# Side-chain replacements in a nanobody modelled against a Chloroflexota DUF952 protein

A cysteine flanked on both sides by acidic residues marked the binding site on the target, a DUF952 domain-containing protein from Chloroflexota. All structures and outcomes described here were predicted by a model, and none was tested in an experiment.

Target sequence: MGIILHITSQATWEAARAAGSYQADTLATEGFIHCSTPTQVIGVANGRFRGQTGLTLLCIEETRVRAAVRYEDCDETGQQFPHIYGPLNLDAVTQALPFPPQADGTFALPPLVPSQRGDEAA

Starting nanobody: QVQLVESGGGLVQPGGSLRLSCVASGFTLRRGIMNWFRQAPGKEREFVAGVKLFDGNTYYADSVKGRFTVSRDDAKNTVYLQMNSLKPEDTGVYYCKRSLWLTGDDLWGQGTQVTVSS

A model of the two together, with the target as the first chain:
Amino acid sequence: MGIILHITSQATWEAARAAGSYQADTLATEGFIHCSTPTQVIGVANGRFRGQTGLTLLCIEETRVRAAVRYEDCDETGQQFPHIYGPLNLDAVTQALPFPPQADGTFALPPLVPSQRGDEAA
Amino acid sequence: QVQLVESGGGLVQPGGSLRLSCVASGFTLRRGIMNWFRQAPGKEREFVAGVKLFDGNTYYADSVKGRFTVSRDDAKNTVYLQMNSLKPEDTGVYYCKRSLWLTGDDLWGQGTQVTVSS
């Protein structure tokens, strides 16, 4: 059981809350929603989202996700990333955290609420 | 230098068929996702179809399901779009795009014109 993370815009997240489910644009164009583990997300943020404002980090309890979750290495980076193959049910989202860039455009991982396993000691 | 080059467009009557090719140079089609987009005059580009290069799974916009098929030939470093049962609303410039998630680098081809009219 663990937390997986998804970077999206605040506007997209607000629209999803109103609609009752979250459907990233990539669900239509790629067939899944891109997620990251806590150790992966900053690399993605710095590579793909550098300097972008208005972002929200969704903290997702993987075991609450109704769609299939697969760990895949699309880019042949040597890392397997969690992918959600379907709409994201909102009751799987445990936090939605502001995710602003630092002054140099890079990102730092905000404090996360530990999963039900209480794994904050690391 | 990396690039994508589309070809195979042309003029075709409604109900006809075309096969578009997207040839990659400077890299191997193993990484990321390859999508086809199209753009009609005065409209925004829209997603048509794609393939996940790492596993070969294909996916399609609702407007083209059952009529269009994506395939690939790794020996030729090429992705194809087979377009059957063409309609006038399929008219536009067709672009292929390779997307890498981690870097955010998108690579676009130059486009190939498809015109469906009687």

Residues were numbered sequentially along each chain, not by an antibody scheme. In the starting model, CDR1 lay along target C74, D75 and E76, CDR2 reached target T29, E30, F32, E72 and Y85, and CDR3 met target H34, V44, R48 and D75. Each step was made from the best design so far, the incumbent, and compared with it.

## 1. F54W and G104M

Replacing F54 in CDR2 with tryptophan and G104 in CDR3 with methionine reduced predicted binding. W54 kept the packing against target E72 and C74 and also reached target F32, while M104 rested on target R48, which glycine had only grazed. Binder L102 traded target V44 for F81, and binder I33 lost target F32. These losses may have offset the gains, and the starting design remained the incumbent.

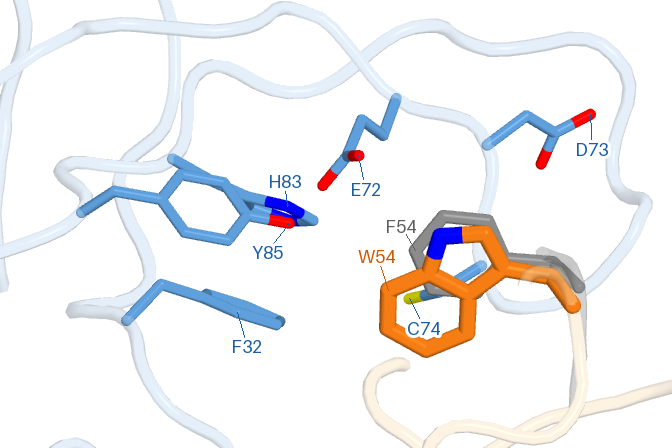
F54W near target F32, E72 and C74, with the old side chain gray, the new one orange and target residues blue. Each close-up shows one of several predicted models, with close polar atoms joined by dashes; a bond that most other predictions lack is treated as absent in the text.

## 2. K52R, F54W, D55N and G104M

The combination of K52R, F54W, D55N and G104M ranked higher and became the incumbent. K52 had packed against target F32 and hydrogen-bonded to target Y85; R52 lay against both and bonded to the backbone of target E30. D55N removed a negative charge beside target E72, to which W54 now donated a hydrogen bond. M104 again met target R48.

Only K52R and D55N distinguished this variant from step 1, so that pair accounted for the reversal. Relief of charge repulsion and arginine's broader hydrogen-bonding group were both plausible causes, but could not be separated.

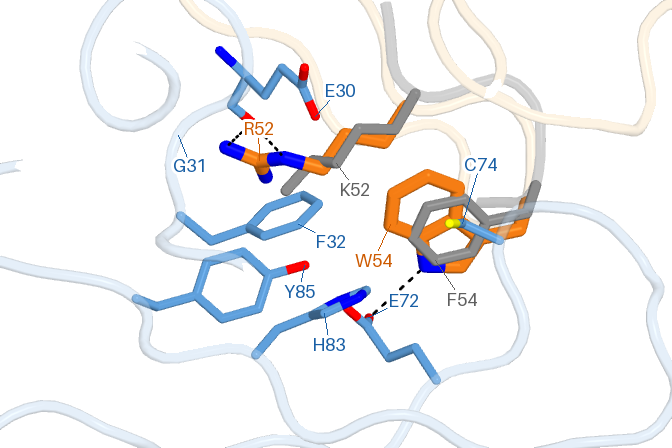
F54W and K52R beside target E30, F32, E72, C74 and Y85.

## 3. I33V and D105E

With I33V in CDR1 and D105E in CDR3, the modelled interaction got stronger, and both were carried forward. Isoleucine had touched target E30 and F32, whereas the shorter valine touched only E30. Binder position 105 made no lasting contact in either form, and binder W54 lost its hydrogen bond to target E72. The contacts did not explain the gain.

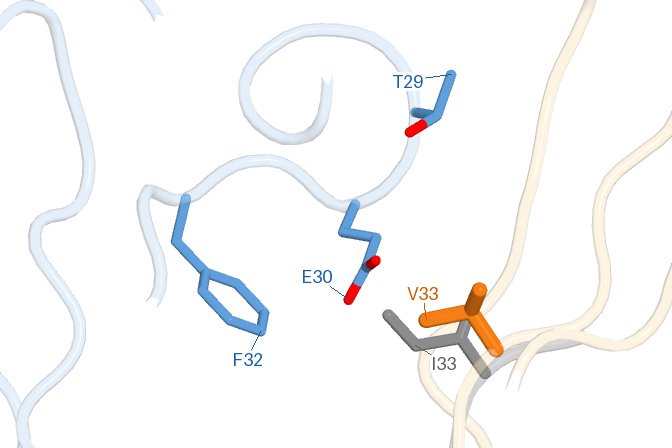
I33V next to target T29, E30 and F32.

## 4. V33I and W54H

The variant bearing V33I and W54H ranked far lower and was discarded. I33 packed against target E30, as valine had. H54 kept target E72 and C74 and added D73, but no longer reached F32. Binder R31 gained a bond to the backbone of target D75, while binder R30 left target E76. The smaller ring may have covered the site less well, although the return to isoleucine could also have contributed.

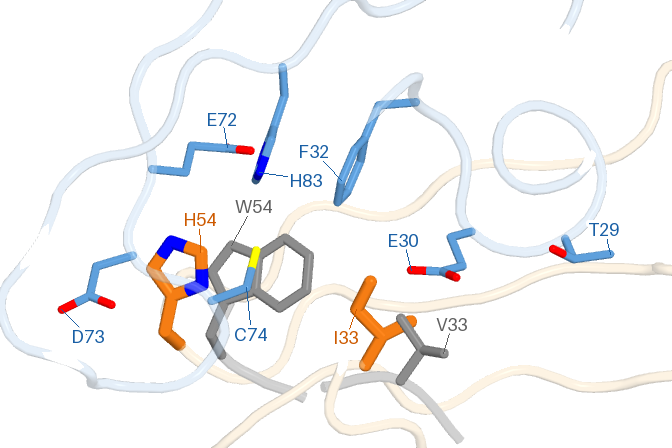
W54H and V33I with target E30, F32, E72, D73 and C74.

## 5. W101I

W101I, a single replacement in CDR3, greatly reduced predicted binding and was not kept. Tryptophan had lain against target H34 and R48. Isoleucine preserved the backbone hydrogen bonds to target R48 and D75, but packed against target E30, F32, H34, C74 and D75, and neighbouring binder L102 lost target V44. New bonds from binder W54 and N55 to target E72 did not compensate. The broad, flat indole probably fitted between the target's histidine and arginine in a way that a branched aliphatic group could not.

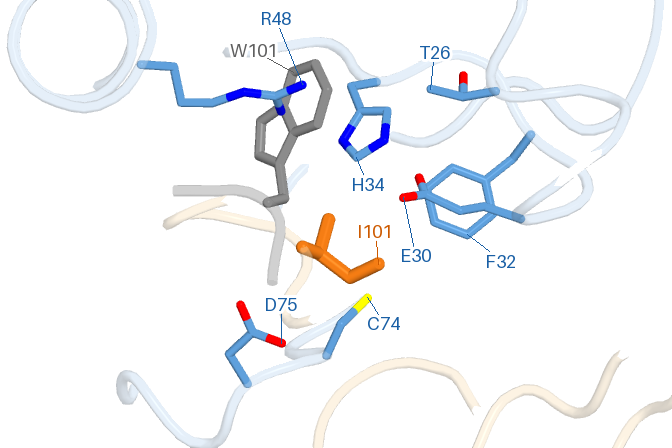
W101I among target E30, F32, H34, R48, C74 and D75.

## 6. R31H and N35L

Together, the CDR1 replacements R31H and N35L were expected to hurt binding severely, so the incumbent stood. H31 retained arginine's packing against target D75 and E76 and added a hydrogen bond to E76. Leucine, lacking a polar side chain, could not reproduce the bond from N35 to the backbone of target T29. Binder F47 also lost target T29, and binder R30 lost target E76. Loosening around target T29 may have outweighed gains at E72 and D75, but neither replacement was tested alone.

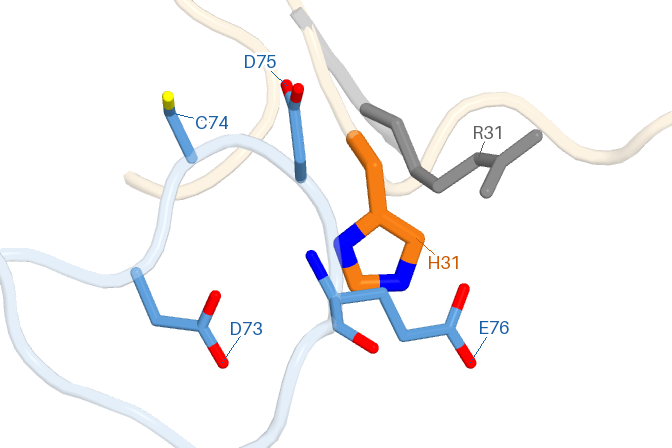
R31H alongside target D73, C74, D75 and E76.

## 7. R31H, R52G, Y59K and L100N

Introducing R31H, R52G, Y59K and L100N across the three CDRs gave a far lower rank, and the variant was dropped. It could not be placed reliably on the target, leaving its contacts unknown. In the incumbent, R31 and L100 had rested on target D75, while R52 and Y59 had bonded to the target backbone at E30 and T29, respectively. Disturbing these supports at once may have been too much.

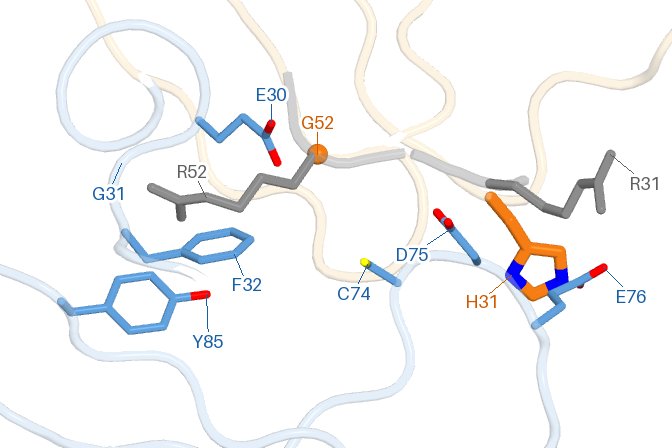
R31H and R52G, with the variant laid onto the earlier design's pose, near target E30, F32, D75, E76 and Y85.

## 8. W101D

W101D made the modelled interaction much weaker and was rejected. No dependable binding geometry emerged. Aspartate removed the ring that had covered target H34 and R48 and would have brought a negative charge close to target D75. As in step 5, the result suggested a need for a large aromatic surface here.

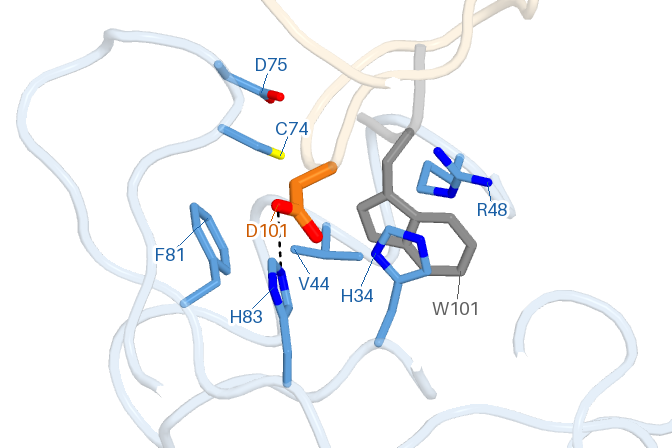
W101D with target H34, V44, R48 and D75.

## 9. R52K and Y59F

Predicted binding fell sharply with R52K and Y59F in CDR2, and neither was retained. K52 still touched target F32 but lost arginine's packing against target Y85 and its bond to the backbone of target E30. F59 still covered target T29 and E30 but, without the hydroxyl, made no bond to the T29 backbone. Binder L100 gained a backbone bond to target R48. These conservative replacements thus each removed a hydrogen bond to the same target loop, a likely reason for their joint cost.

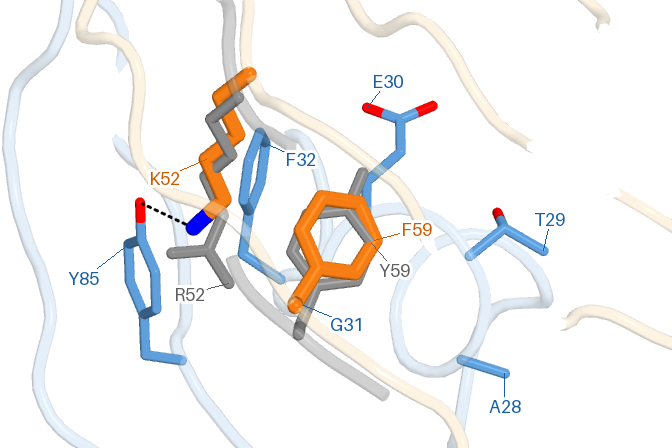
R52K and Y59F facing target T29, E30, F32 and Y85.

## 10. N57G

N57G in CDR2 was expected to enhance affinity, and this variant became the incumbent. Neither asparagine nor glycine held a persistent contact with the target. Nearby, however, binder W54 and N55 gained hydrogen bonds to target E72, while in CDR3, L102 lost target T77. The effect appeared indirect, perhaps because glycine's backbone freedom let CDR2 settle more comfortably.

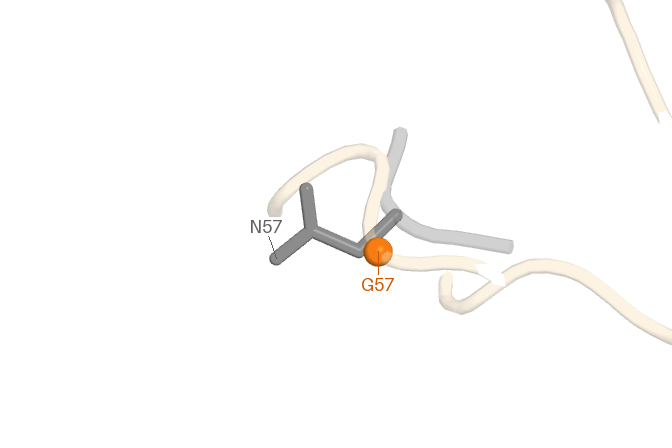
N57G, with no target residue close enough to be drawn.

## 11. G32P

The CDR1 replacement G32P ranked far below the incumbent and was set aside. Glycine had formed a backbone-to-backbone hydrogen bond with target C74, which proline scarcely contacted. Binder R31 shifted from target D75 to C74, and binder L102 picked up target D75 and T77. Proline has no amide hydrogen and restricts the backbone, either of which could have broken the pairing.

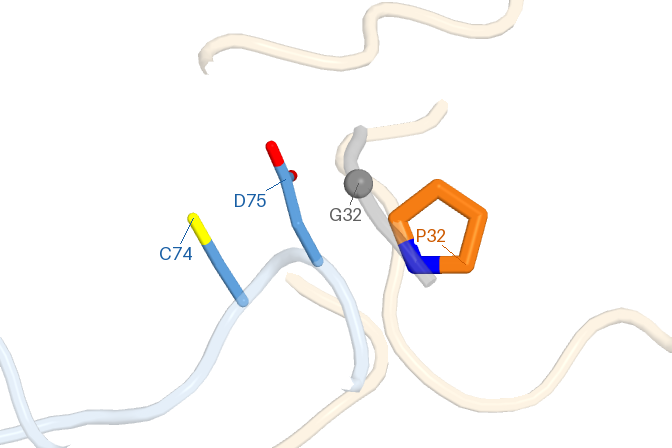
G32P opposite target C74 and D75.

## 12. R52H, W54H, L100K and T103F

When R52H, W54H, L100K and T103F were combined, predicted binding was greatly reduced, and the incumbent stayed. The variant's placement was too uncertain to assign contacts. Previously, R52 and W54 had both covered target F32, L100 had rested on target D75, and T103 had only brushed it. Smaller side chains in CDR2 might have undermined that coverage, but no individual cause could be identified.

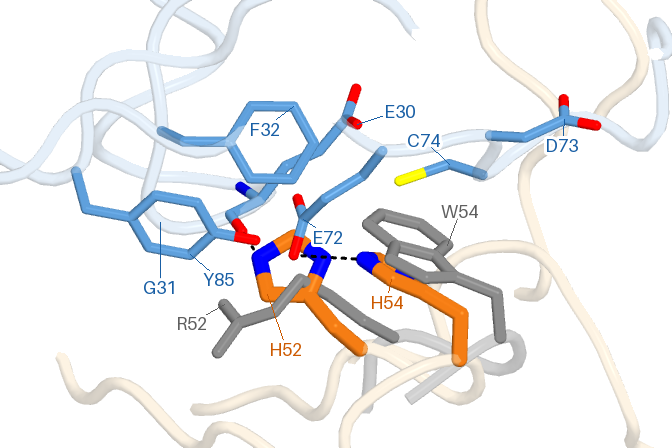
R52H and W54H near target E30, F32, E72, C74 and Y85.

## 13. L100F

L100F in CDR3 ranked lower and was not adopted. Phenylalanine packed against target D75, as leucine had, and its backbone gained a hydrogen bond to target R48. Binder L102 also regained target T77. Nothing in these contacts accounted for the decline, a reminder that added contacts need not improve a design.

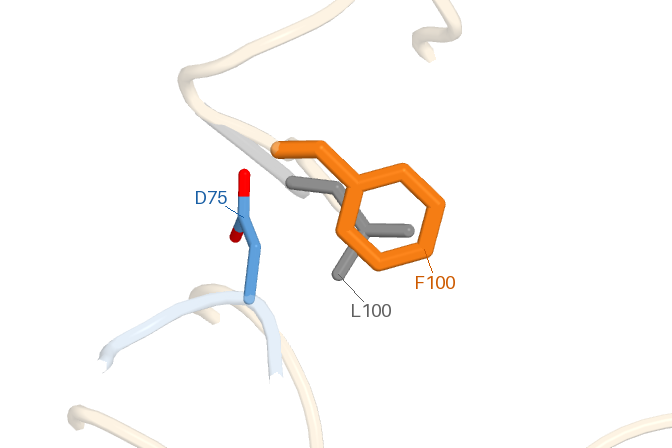
L100F beside target D75.

## 14. G32P and N35Y

Pairing G32P with N35Y weakened the modelled interaction greatly, and both were discarded. Y35 exchanged asparagine's bond to the backbone of target T29 for packing against target T29 and E30 and a hydrogen bond to E30. Binder R31 gained a bond to the backbone of target D73, but P32 again lacked the pairing with target C74. Since G32P alone had been very costly, the step showed only that tyrosine did not rescue it.

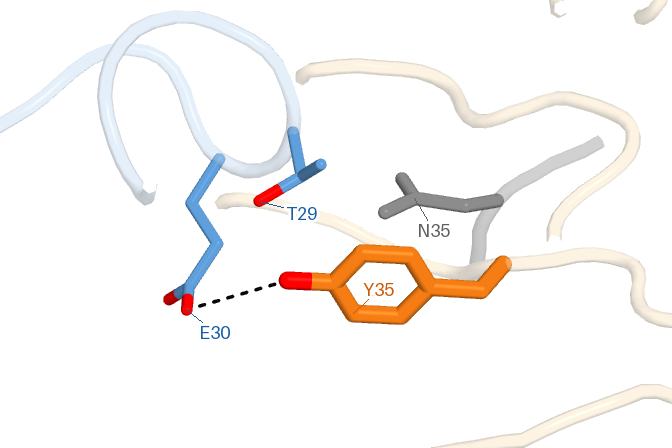
N35Y next to target T29 and E30.

## 15. R30S, V33I, R52K and L53G

The set R30S, V33I, R52K and L53G was expected to reduce affinity substantially and was not carried forward. S30 hydrogen-bonded to target E76 where arginine had packed, I33 added target F32, K52 kept the contacts of R52, and binder position 53 still had no stable partner. Elsewhere, binder N35 and Y59 both lost their bonds to the backbone of target T29, with Y59 now reaching target L27 and A28. Binder W54 gained target H83, and binder L102 lost target V44. The altered hold on target T29 was a possible cause, though not traceable to one replacement.

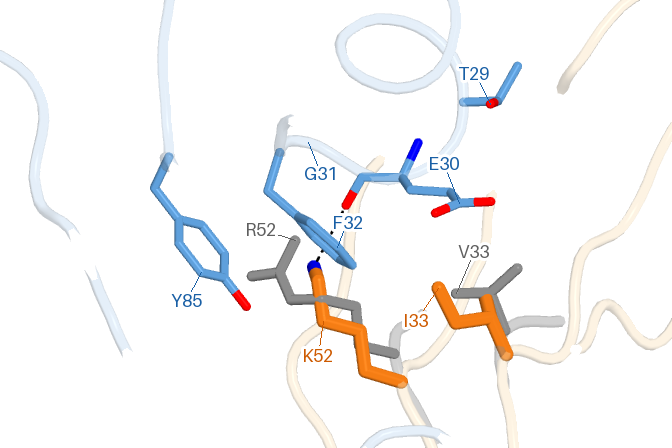
R52K and V33I with target T29, E30, F32 and Y85.

## 16. G32L and R52K

With G32L and R52K, the design ranked far lower, and the incumbent was retained. The model gave no trustworthy arrangement of the complex. A leucine side chain may have obstructed the close approach of binder G32 to target C74, and lysine may have substituted poorly for arginine at target E30, F32 and Y85.

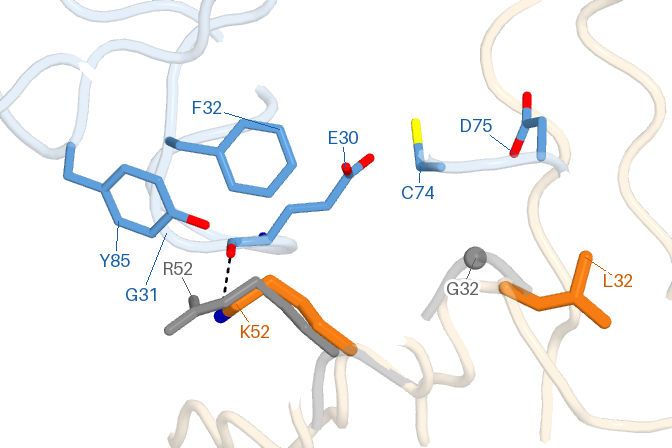
R52K and G32L near target E30, F32, C74, D75 and Y85.

## The resulting design and the target's preferences

The best design was that of step 10. It carried I33V, K52R, F54W, D55N, N57G, G104M and D105E, ranked far above the start, and had a confidently predicted interface.

Final nanobody: QVQLVESGGGLVQPGGSLRLSCVASGFTLRRGVMNWFRQAPGKEREFVAGVRLWNGGTYYADSVKGRFTVSRDDAKNTVYLQMNSLKPEDTGVYYCKRSLWLTMEDLWGQGTQVTVSS

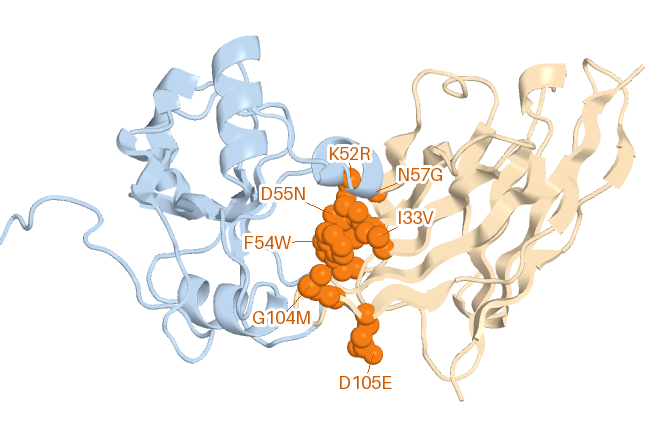
The whole final complex, with the target pale blue, the binder pale orange and side chains that differ from the start as orange spheres.

The predictions most clearly favored tryptophan at binder position 101, against target H34, V44 and R48, and glycine at binder position 32, paired with the backbone of target C74. Single replacements also supported leucine over phenylalanine at binder position 100 and glycine over asparagine at 57.

Evidence from combined replacements was less direct. It favored binder R52, N35 and Y59 as hydrogen-bond donors to the target backbone at T29 and E30, and a neutral residue at binder position 55 beside target E72. In that setting, binder W54 spanned target F32, E72 and C74, and binder M104 met target R48, although this pair had not helped by itself.

The predictions disfavored isoleucine or aspartate at binder position 101 and proline at 32. With less certainty, they argued against a bulky side chain at binder position 32, a negative charge near target E72, and replacements that gave up hydrogen bonds to the target's backbone.